Designing a nanobody against elongation factor 1-beta

A phenylalanine in a short loop is the landmark of this site on elongation factor 1-beta from the TACK group of archaea. Near it lie several strand residues and a second, acidic loop.

Target sequence: MGAILVVYKVFPEDIVEDFEPLKAKIKAILPQASAIEGWGTEDVAFGLKALLVQIRFPEDKMGVVEEFEQALAKIQGVSQAEAFNIRRTSRD

Starting nanobody: EVQLVESGGGLVQPGRSLTLSCAASGFTVSSLITGWYRQAPGKQRELVAAIGKRGTKYADSVKGRFTISRDNAKNSIYLQMNSLRPEDTALYYCAAFNLRRMEPYWGQGTQVTVSS

Predicted structure:
């Protein structure tokens, strides 16, 4: 019943004015039983922005977080990605 | 060692044009995000324009008037400034950003003064 909540900071390789294509690529690699809970952006420098995405993963599926992280790092146009905040939740 | 040397600043009348140049050494201009910032007296330094591999960004206040470009053979970046206004008066800095190191590099600046 628990979940793993992770916020990822995704650094593009270049200046990006429209994040909708990158968001679509992230949606396409989302594992089963996982959900995107929100998006954001953060200014990095020099017109570069990072894309923030919060993802809910099922706690009871082994390797789903690692599988997603490996796929995320391989998306064309992503320079690097890092987990910014990792939390566990439980049902009351 | 990364170096950025600006040139082309000066005093111009409102409505005129000016081209700023920035010669880079210690890196290839196409390998980093590069661009121009400006700082007027008593104000914060602000982004004017930036150029990456394929993308560009402009401050809203300069869109349609300023154009950033890059010459890989001369390892240089440029800022074409058209329809200059007194509000464009500032010290203009060439800048570069190394994403892998998360490190900015700055030139020493060139003064642009737009006055009657």
């Amino acid at each position: 019943m628990g979940a793993i909540l992770v916020v990822y900071k995704v650094f593009p390789e270049d200046i990006v004015e429209d994040f909708e294509p990158l968001k679509a690529k992230i949606k396409a690699i989302l594992p089963q039983a996982s959900a995107i809970e929100g998006w954001g952006t953060e200014d990095v420098a020099f017109g570069l922005k990072a894309l923030l995405v919060q993802i809910r993963f099922p706690e009871d599926k082994m390797g789903v977080v690692e599988e997603f992280e490996q796929a995320l790092a391989k998306i064309q146009g992503v320079s690097q990605a890092e987990a910014f905040n990792i939390r566990r939740t439980s049902r009351d | 060692e990364v170096q950025l040397v600006e040139s082309g600043g000066g005093l111009v009348q409102p409505g005129r044009s000016l081209t700023l140049s920035c010669a880079a050494s210690g890196f290839t201009v196409s390998s980093l995000i590069t661009g121009w910032y400006r700082q007027a007296p008593g104000k914060q330094r602000e982004l004017v324009a930036a150029i990456g591999k394929r993308g560009t960004k402009y401050a809203d206040s300069v869109k349609g008037r300023f154009t950033i470009s890059r010459d890989n053979a001369k390892n240089s970046i440029y800022l074409q400034m058209n329809s200059l206004r007194p509000e464009d008066t500032a010290l203009y800095y060439c800048a570069a950003f190394n994403l892998r190191r998360m490190e900015p590099y700055w030139g020493q600046g060139t003064q642009v003064t737009v006055s009657s």

Numbering runs sequentially along each chain, without an antibody scheme, and every mutation is in the binder. All structures and binding outcomes here are computed predictions, untested by experiment.

At the start, binder Tyr37, Ala95, Phe97, Pro104 and Trp106 surround that landmark, target Phe46. The binder's CDR2 backbone hydrogen-bonds to target Asp14, and Ile33 in CDR1 rests against target Ile15 and Leu48. Each variant is compared with the parent sequence, the best design so far.

True or false: would Thr28Pro/Lys53Arg/Pro104Ser boost affinity? Result: false, predicted affinity stays about level, and the parent sequence is kept. In CDR2, Arg53 adds a salt bridge to target Glu13, while Ser104 in CDR3 gives up most of proline's contact with target Phe46. The two may cancel. Position 28 has no stable contact either way.

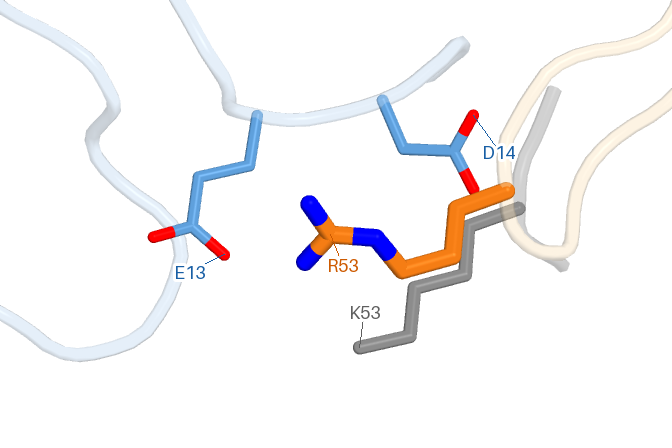
Lys53Arg near target Glu13 and Asp14, with the old side chain gray, the new one orange and target residues blue. Only one of the repeated predictions is pictured each time, with dashes for its possible hydrogen bonds; the text counts only contacts that most of the models share.

Should Gly52Lys/Arg54Ser/Gly55Asn/Met102Ile bind worse than the parent sequence? Result: yes, it is predicted to bind worse. No reliable bound arrangement emerges, so contacts cannot explain the loss. Both CDR2 glycines lie by target Asp14, where there may be little room for side chains.

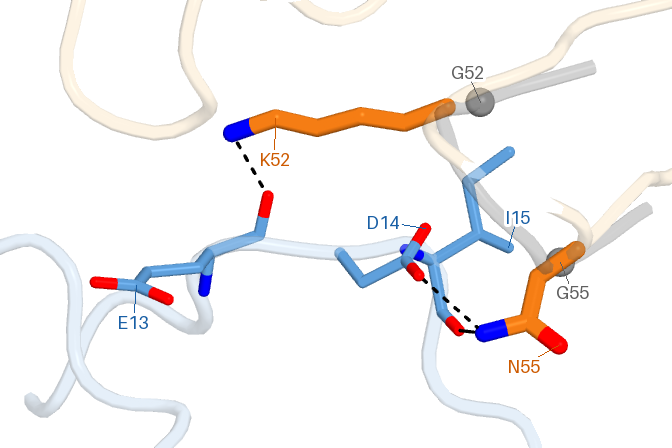
Gly52Lys and Gly55Asn with target Glu13, Asp14 and Ile15.

Does Thr56Ile/Lys57Tyr/Leu99Ile/Met102Leu improve recognition of the target? Result: yes, predicted recognition improves greatly, and this becomes the parent sequence. In CDR3, Ile99 keeps the contact with target Leu48, reaches Glu13 and forms a backbone hydrogen bond to Gln80. Leu102 settles against target Phe11, which methionine only grazed.

The CDR2 positions 56 and 57 keep their old contacts. Elsewhere, binder Ile33 and Ala50 meet target Phe46 as binder Trp106 leaves it, and binder Arg100 bonds to the backbone of target Ser79. Better seating of CDR3 is a plausible cause, though no single mutation can take the credit.

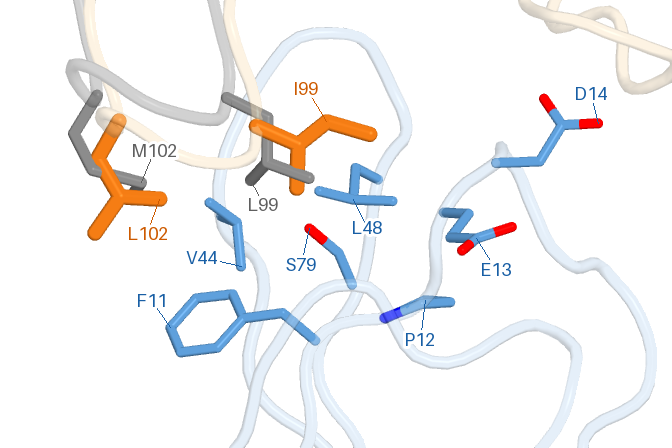
Leu99Ile and Met102Leu among target residues including Phe11, Glu13, Leu48 and Ser79.

What is the expected binding consequence of Lys53Arg/Gly55Ser/Leu102Arg? Result: decline. Arg53 and Arg102 gain salt bridges to target Glu13 and Glu82, respectively. However, Ser55 replaces glycine's backbone bond to target Asp14 with a different hydrogen bond, and binder Tyr57 leaves target Gly47. Surface salt bridges compete with water and may not repay a disturbed CDR2.

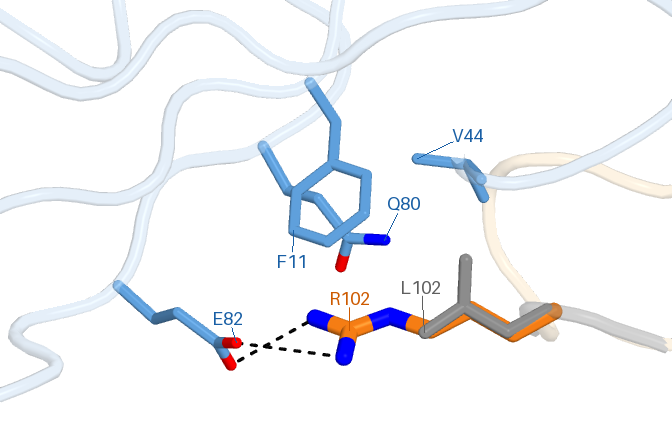
Leu102Arg with target Phe11, Val44, Gln80 and Glu82.

Is Ile33Phe/Lys53Tyr/Gly55Arg/Tyr57Val likely to harm binding? Result: yes, harm is predicted. Phe33 trades target Ile15 for Asp14, Tyr53 lies against Glu13 and Asp14, and Val57 moves from Gly47 to Ile15. Arg55 pairs with target Glu17 but gives up the backbone bond to Asp14. Binder Arg100 also loses its bonds to target Ser79 and Gln80, so the new contacts may cost more than they bring.

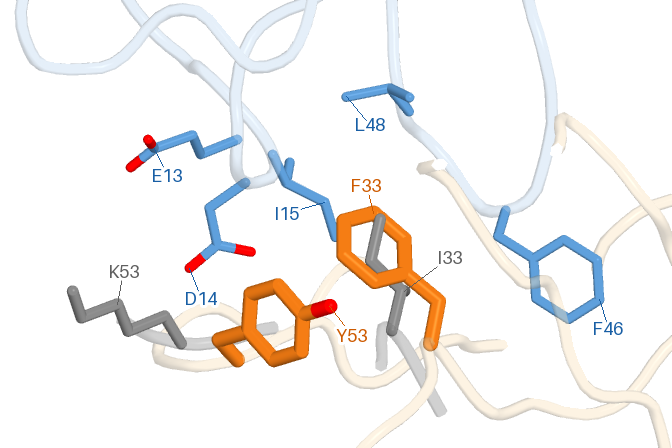
Ile33Phe and Lys53Tyr with target Glu13, Asp14, Ile15, Phe46 and Leu48.

True or false: would Gly52Glu/Gly55Glu/Arg100Glu raise affinity? Result: false, predicted affinity falls sharply. The binder cannot be placed with confidence. Repulsion from the target's acidic loop is a reasonable guess, as are crowding at the former glycines and loss of the arginine's hydrogen bonds.

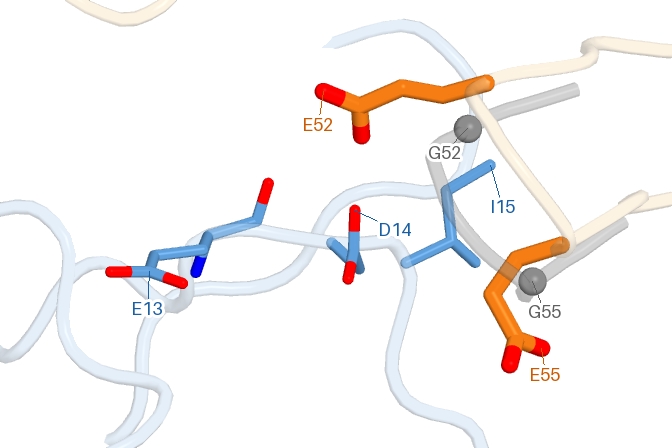
Gly52Glu and Gly55Glu beside target Glu13, Asp14 and Ile15.

In choosing what to keep, should we expect Ile33Phe/Arg54Lys/Leu102Met to bind worse than the parent sequence? Result: yes, modelled binding is weaker. Lys54 and Met102 preserve the contacts with target Asp14 and Phe11. Phe33 leaves target Ile15 for Glu13 and Asp14. Binder Lys53 gains packing on target Asp14, binder Ile99 shifts from target Glu13 to Phe11, and binder Arg100 loses its backbone bond to target Gln80. The larger ring may be unsettling the fit.

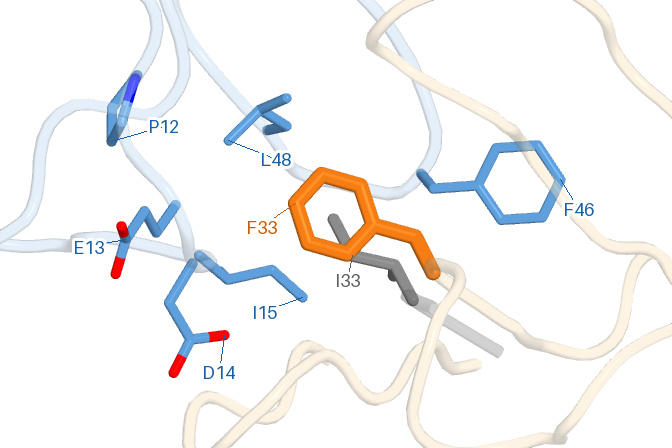
Ile33Phe with target Pro12 through Ile15, Phe46 and Leu48.

Does Leu32Met confer better recognition? Result: yes, computed recognition improves, and Met32 joins the parent sequence. Neither residue at this CDR1 position holds a stable contact with the target, and binder Arg100 loses its bond to target Ser79. The contacts do not explain this gain.

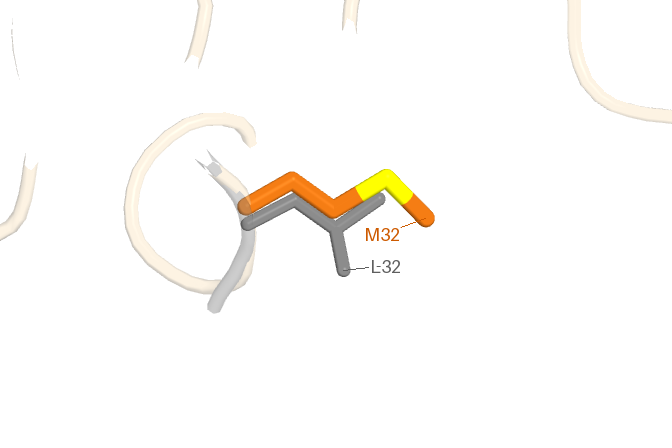
Leu32Met, with no target residue near enough to draw.

Which word describes the predicted effect of Ser30Leu/Arg54Asn/Pro104Ala on binding? Result: improvement, and all three mutations are carried forward. Position 30 in CDR1 still has no lasting contact, Asn54 keeps the backbone bond to target Asp14, and Ala104 sits on target Phe46 as proline did. The cause is unclear, but neither contact requires the original side chain.

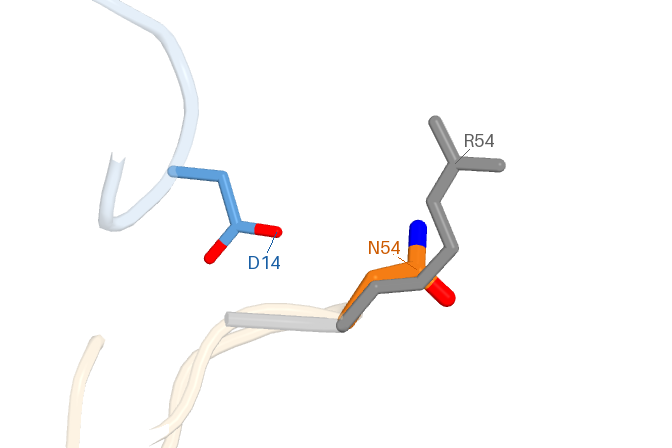
Arg54Asn beside target Asp14.

Is Ala96Val/Ile99Arg/Leu102Phe likely to be harmful? Result: yes, predicted binding is far weaker. Val96, like alanine, only brushes target Phe46, while Phe102 spreads over Phe11, Val44 and Gln80. Arg99 bonds to the backbone of target Glu13 but abandons Leu48, and binder positions 99 and 100 both lose their backbone bonds to target Gln80. This suggests that CDR3 has lost its footing.

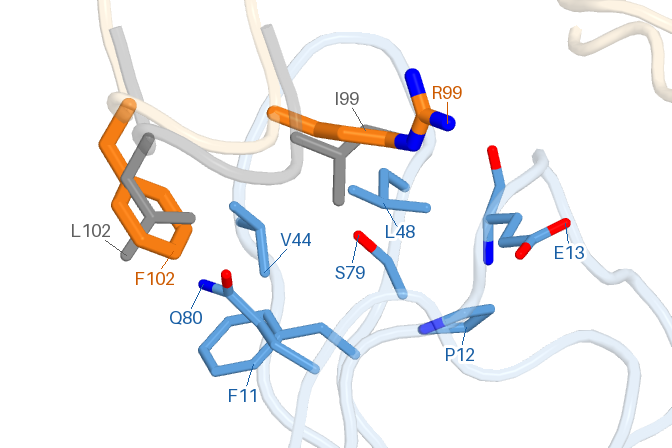
Ile99Arg and Leu102Phe among target residues including Phe11, Glu13, Val44, Leu48 and Gln80.

True or false: would Leu102Trp boost affinity? Result: false, computed affinity drops steeply. Tryptophan keeps target Phe11 and adds Val44, but binder Ile99 slides from target Glu13 to Ser79, and both Ile99 and Arg100 lose their backbone bonds to target Gln80. This mutation alone causes the loss, probably because its bulk displaces the neighbouring CDR3 backbone.

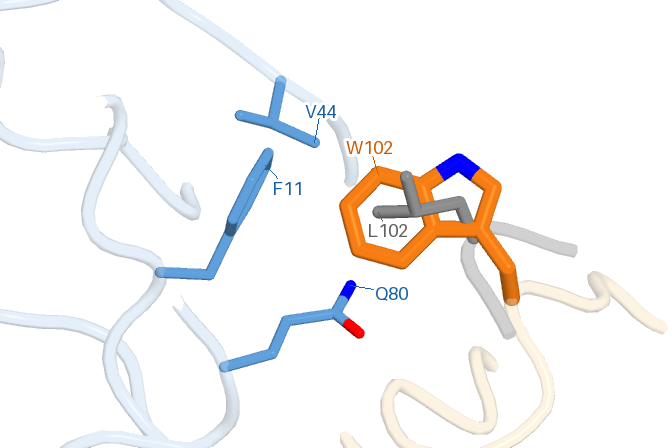
Leu102Trp with target Phe11, Val44 and Gln80.

Should Arg100Thr bind less well than the parent sequence? Result: yes, weaker binding is predicted. In the current parent sequence, Arg100 again bonds to the backbone of target Ser79, and its own backbone bonds to Gln80. Threonine hardly reaches either, so the missing bonds are the likely cost.

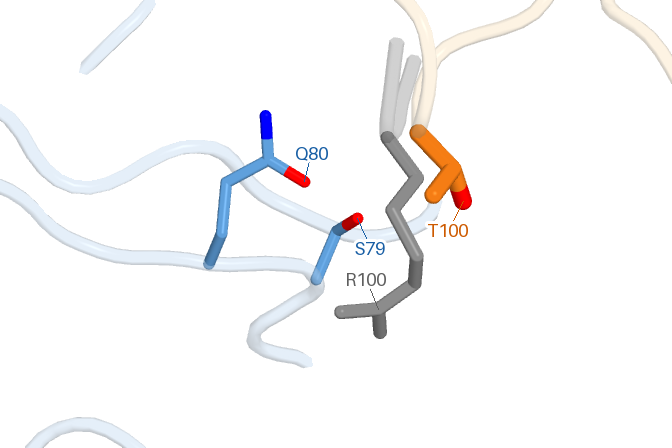
Arg100Thr beside target Ser79 and Gln80.

Does Ala50Ser/Ile56Ala/Arg100Gly/Ala104Ser improve recognition? Result: no, predicted recognition worsens. Ser50 in CDR2 adds a hydrogen bond to the backbone of target Phe46, and position 56 remains peripheral. Gly100 forfeits the bonds to target Ser79 and Gln80, and Ser104 nearly loses touch with Phe46. These losses plausibly outweigh the new bond.

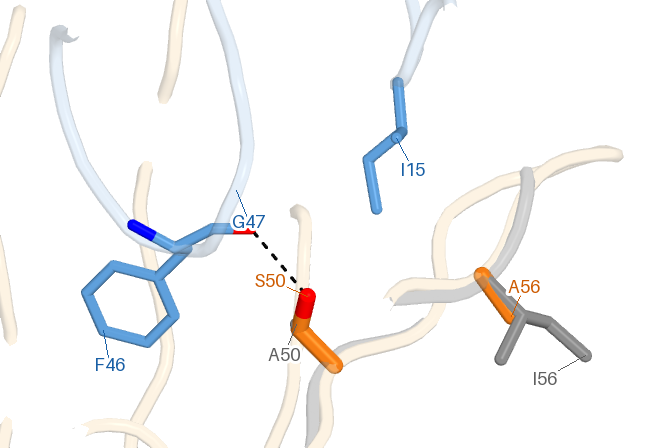
Ala50Ser and Ile56Ala with target Ile15, Phe46 and Gly47.

What does Ile33Leu/Phe97Met/Arg100Trp mean for modelled binding? Result: decline. Leu33 loses target Ile15, and Met97 in CDR3 loses target Val44. Trp100 lies on target Glu13 and Ser79 and keeps the backbone bond to Gln80, but lacks arginine's bond to Ser79. Any of these losses could contribute.

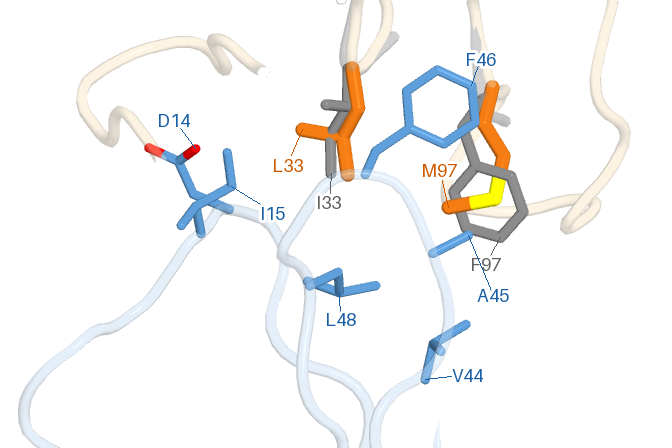
Ile33Leu and Phe97Met with target Asp14, Ile15, Val44, Ala45, Phe46 and Leu48.

Is Gly52Arg/Asn54His/Ile56Val/Ala96Ile likely to hurt binding? Result: yes, a large loss is predicted. There is no trustworthy complex to inspect. The same happens in the variants with lysine or glutamate at binder position 52, which hints at a problem of size more than charge, although each carries other mutations.

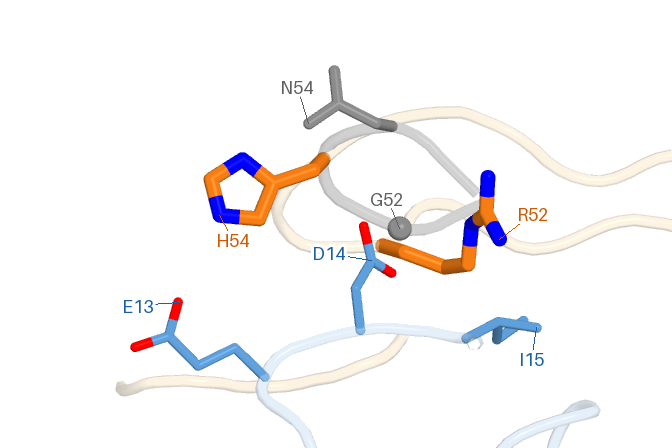
Gly52Arg and Asn54His near target Glu13, Asp14 and Ile15.

True or false: would Ile33Phe/Gly55His/Arg100Tyr increase affinity? Result: false, expected affinity is much lower. Phe33 keeps isoleucine's contacts and adds target Glu13 and Asp14. His55 packs against and bonds to Asp14, but the backbone bond is gone. Tyr100 touches target Ser79 without bonding to it, and binder Ile99 shifts from target Glu13 to Phe11 and Ser79. Extra packing seems a poor substitute for the original hydrogen bonds.

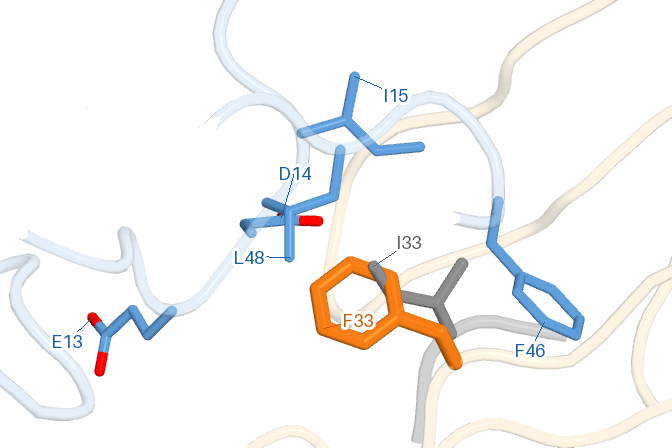
Ile33Phe with target Glu13, Asp14, Ile15, Phe46 and Leu48.

The best design overall carries Ser30Leu/Leu32Met/Arg54Asn/Thr56Ile/Lys57Tyr/Leu99Ile/Met102Leu/Pro104Ala. It is predicted to bind far better than the starting nanobody, with a confidently modelled interface.

Final sequence: EVQLVESGGGLVQPGRSLTLSCAASGFTVLSMITGWYRQAPGKQRELVAAIGKNGIYYADSVKGRFTISRDNAKNSIYLQMNSLRPEDTALYYCAAFNIRRLEAYWGQGTQVTVSS

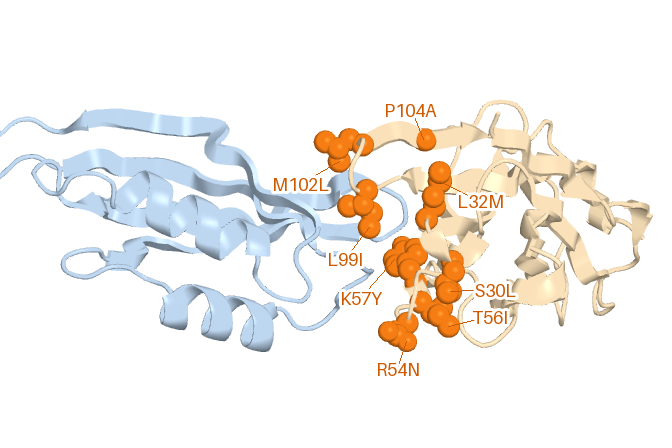
The whole final complex, with the target pale blue, the binder pale orange and side chains that differ from the start as orange spheres.

What does this target want from a binder? The predictions favor a largely nonpolar pocket around target Phe46, built from binder Ile33, Tyr37, Leu47, Ala50, Ala95, Phe97 and Ala104, with Tyr37 also bonding to its backbone. At target Asp14, they favor backbone hydrogen bonds from binder positions 53 to 55, with glycine kept at 52 and 55. Binder Tyr57 covers target Gly47, and binder Met32 helps for reasons the contacts leave open.

In CDR3, the predictions favor medium-sized aliphatic side chains, Ile99 against target Glu13 and Leu48 and Leu102 against target Phe11, together with Arg100 bonding to target Ser79 and Gln80. The clearest things to avoid in the binder are tryptophan at 102 and threonine at 100, each tested alone. Combined mutations also argue against replacing either glycine or Ile33. Added salt bridges and larger rings bring no predicted gain here when the backbone hydrogen bonds give way.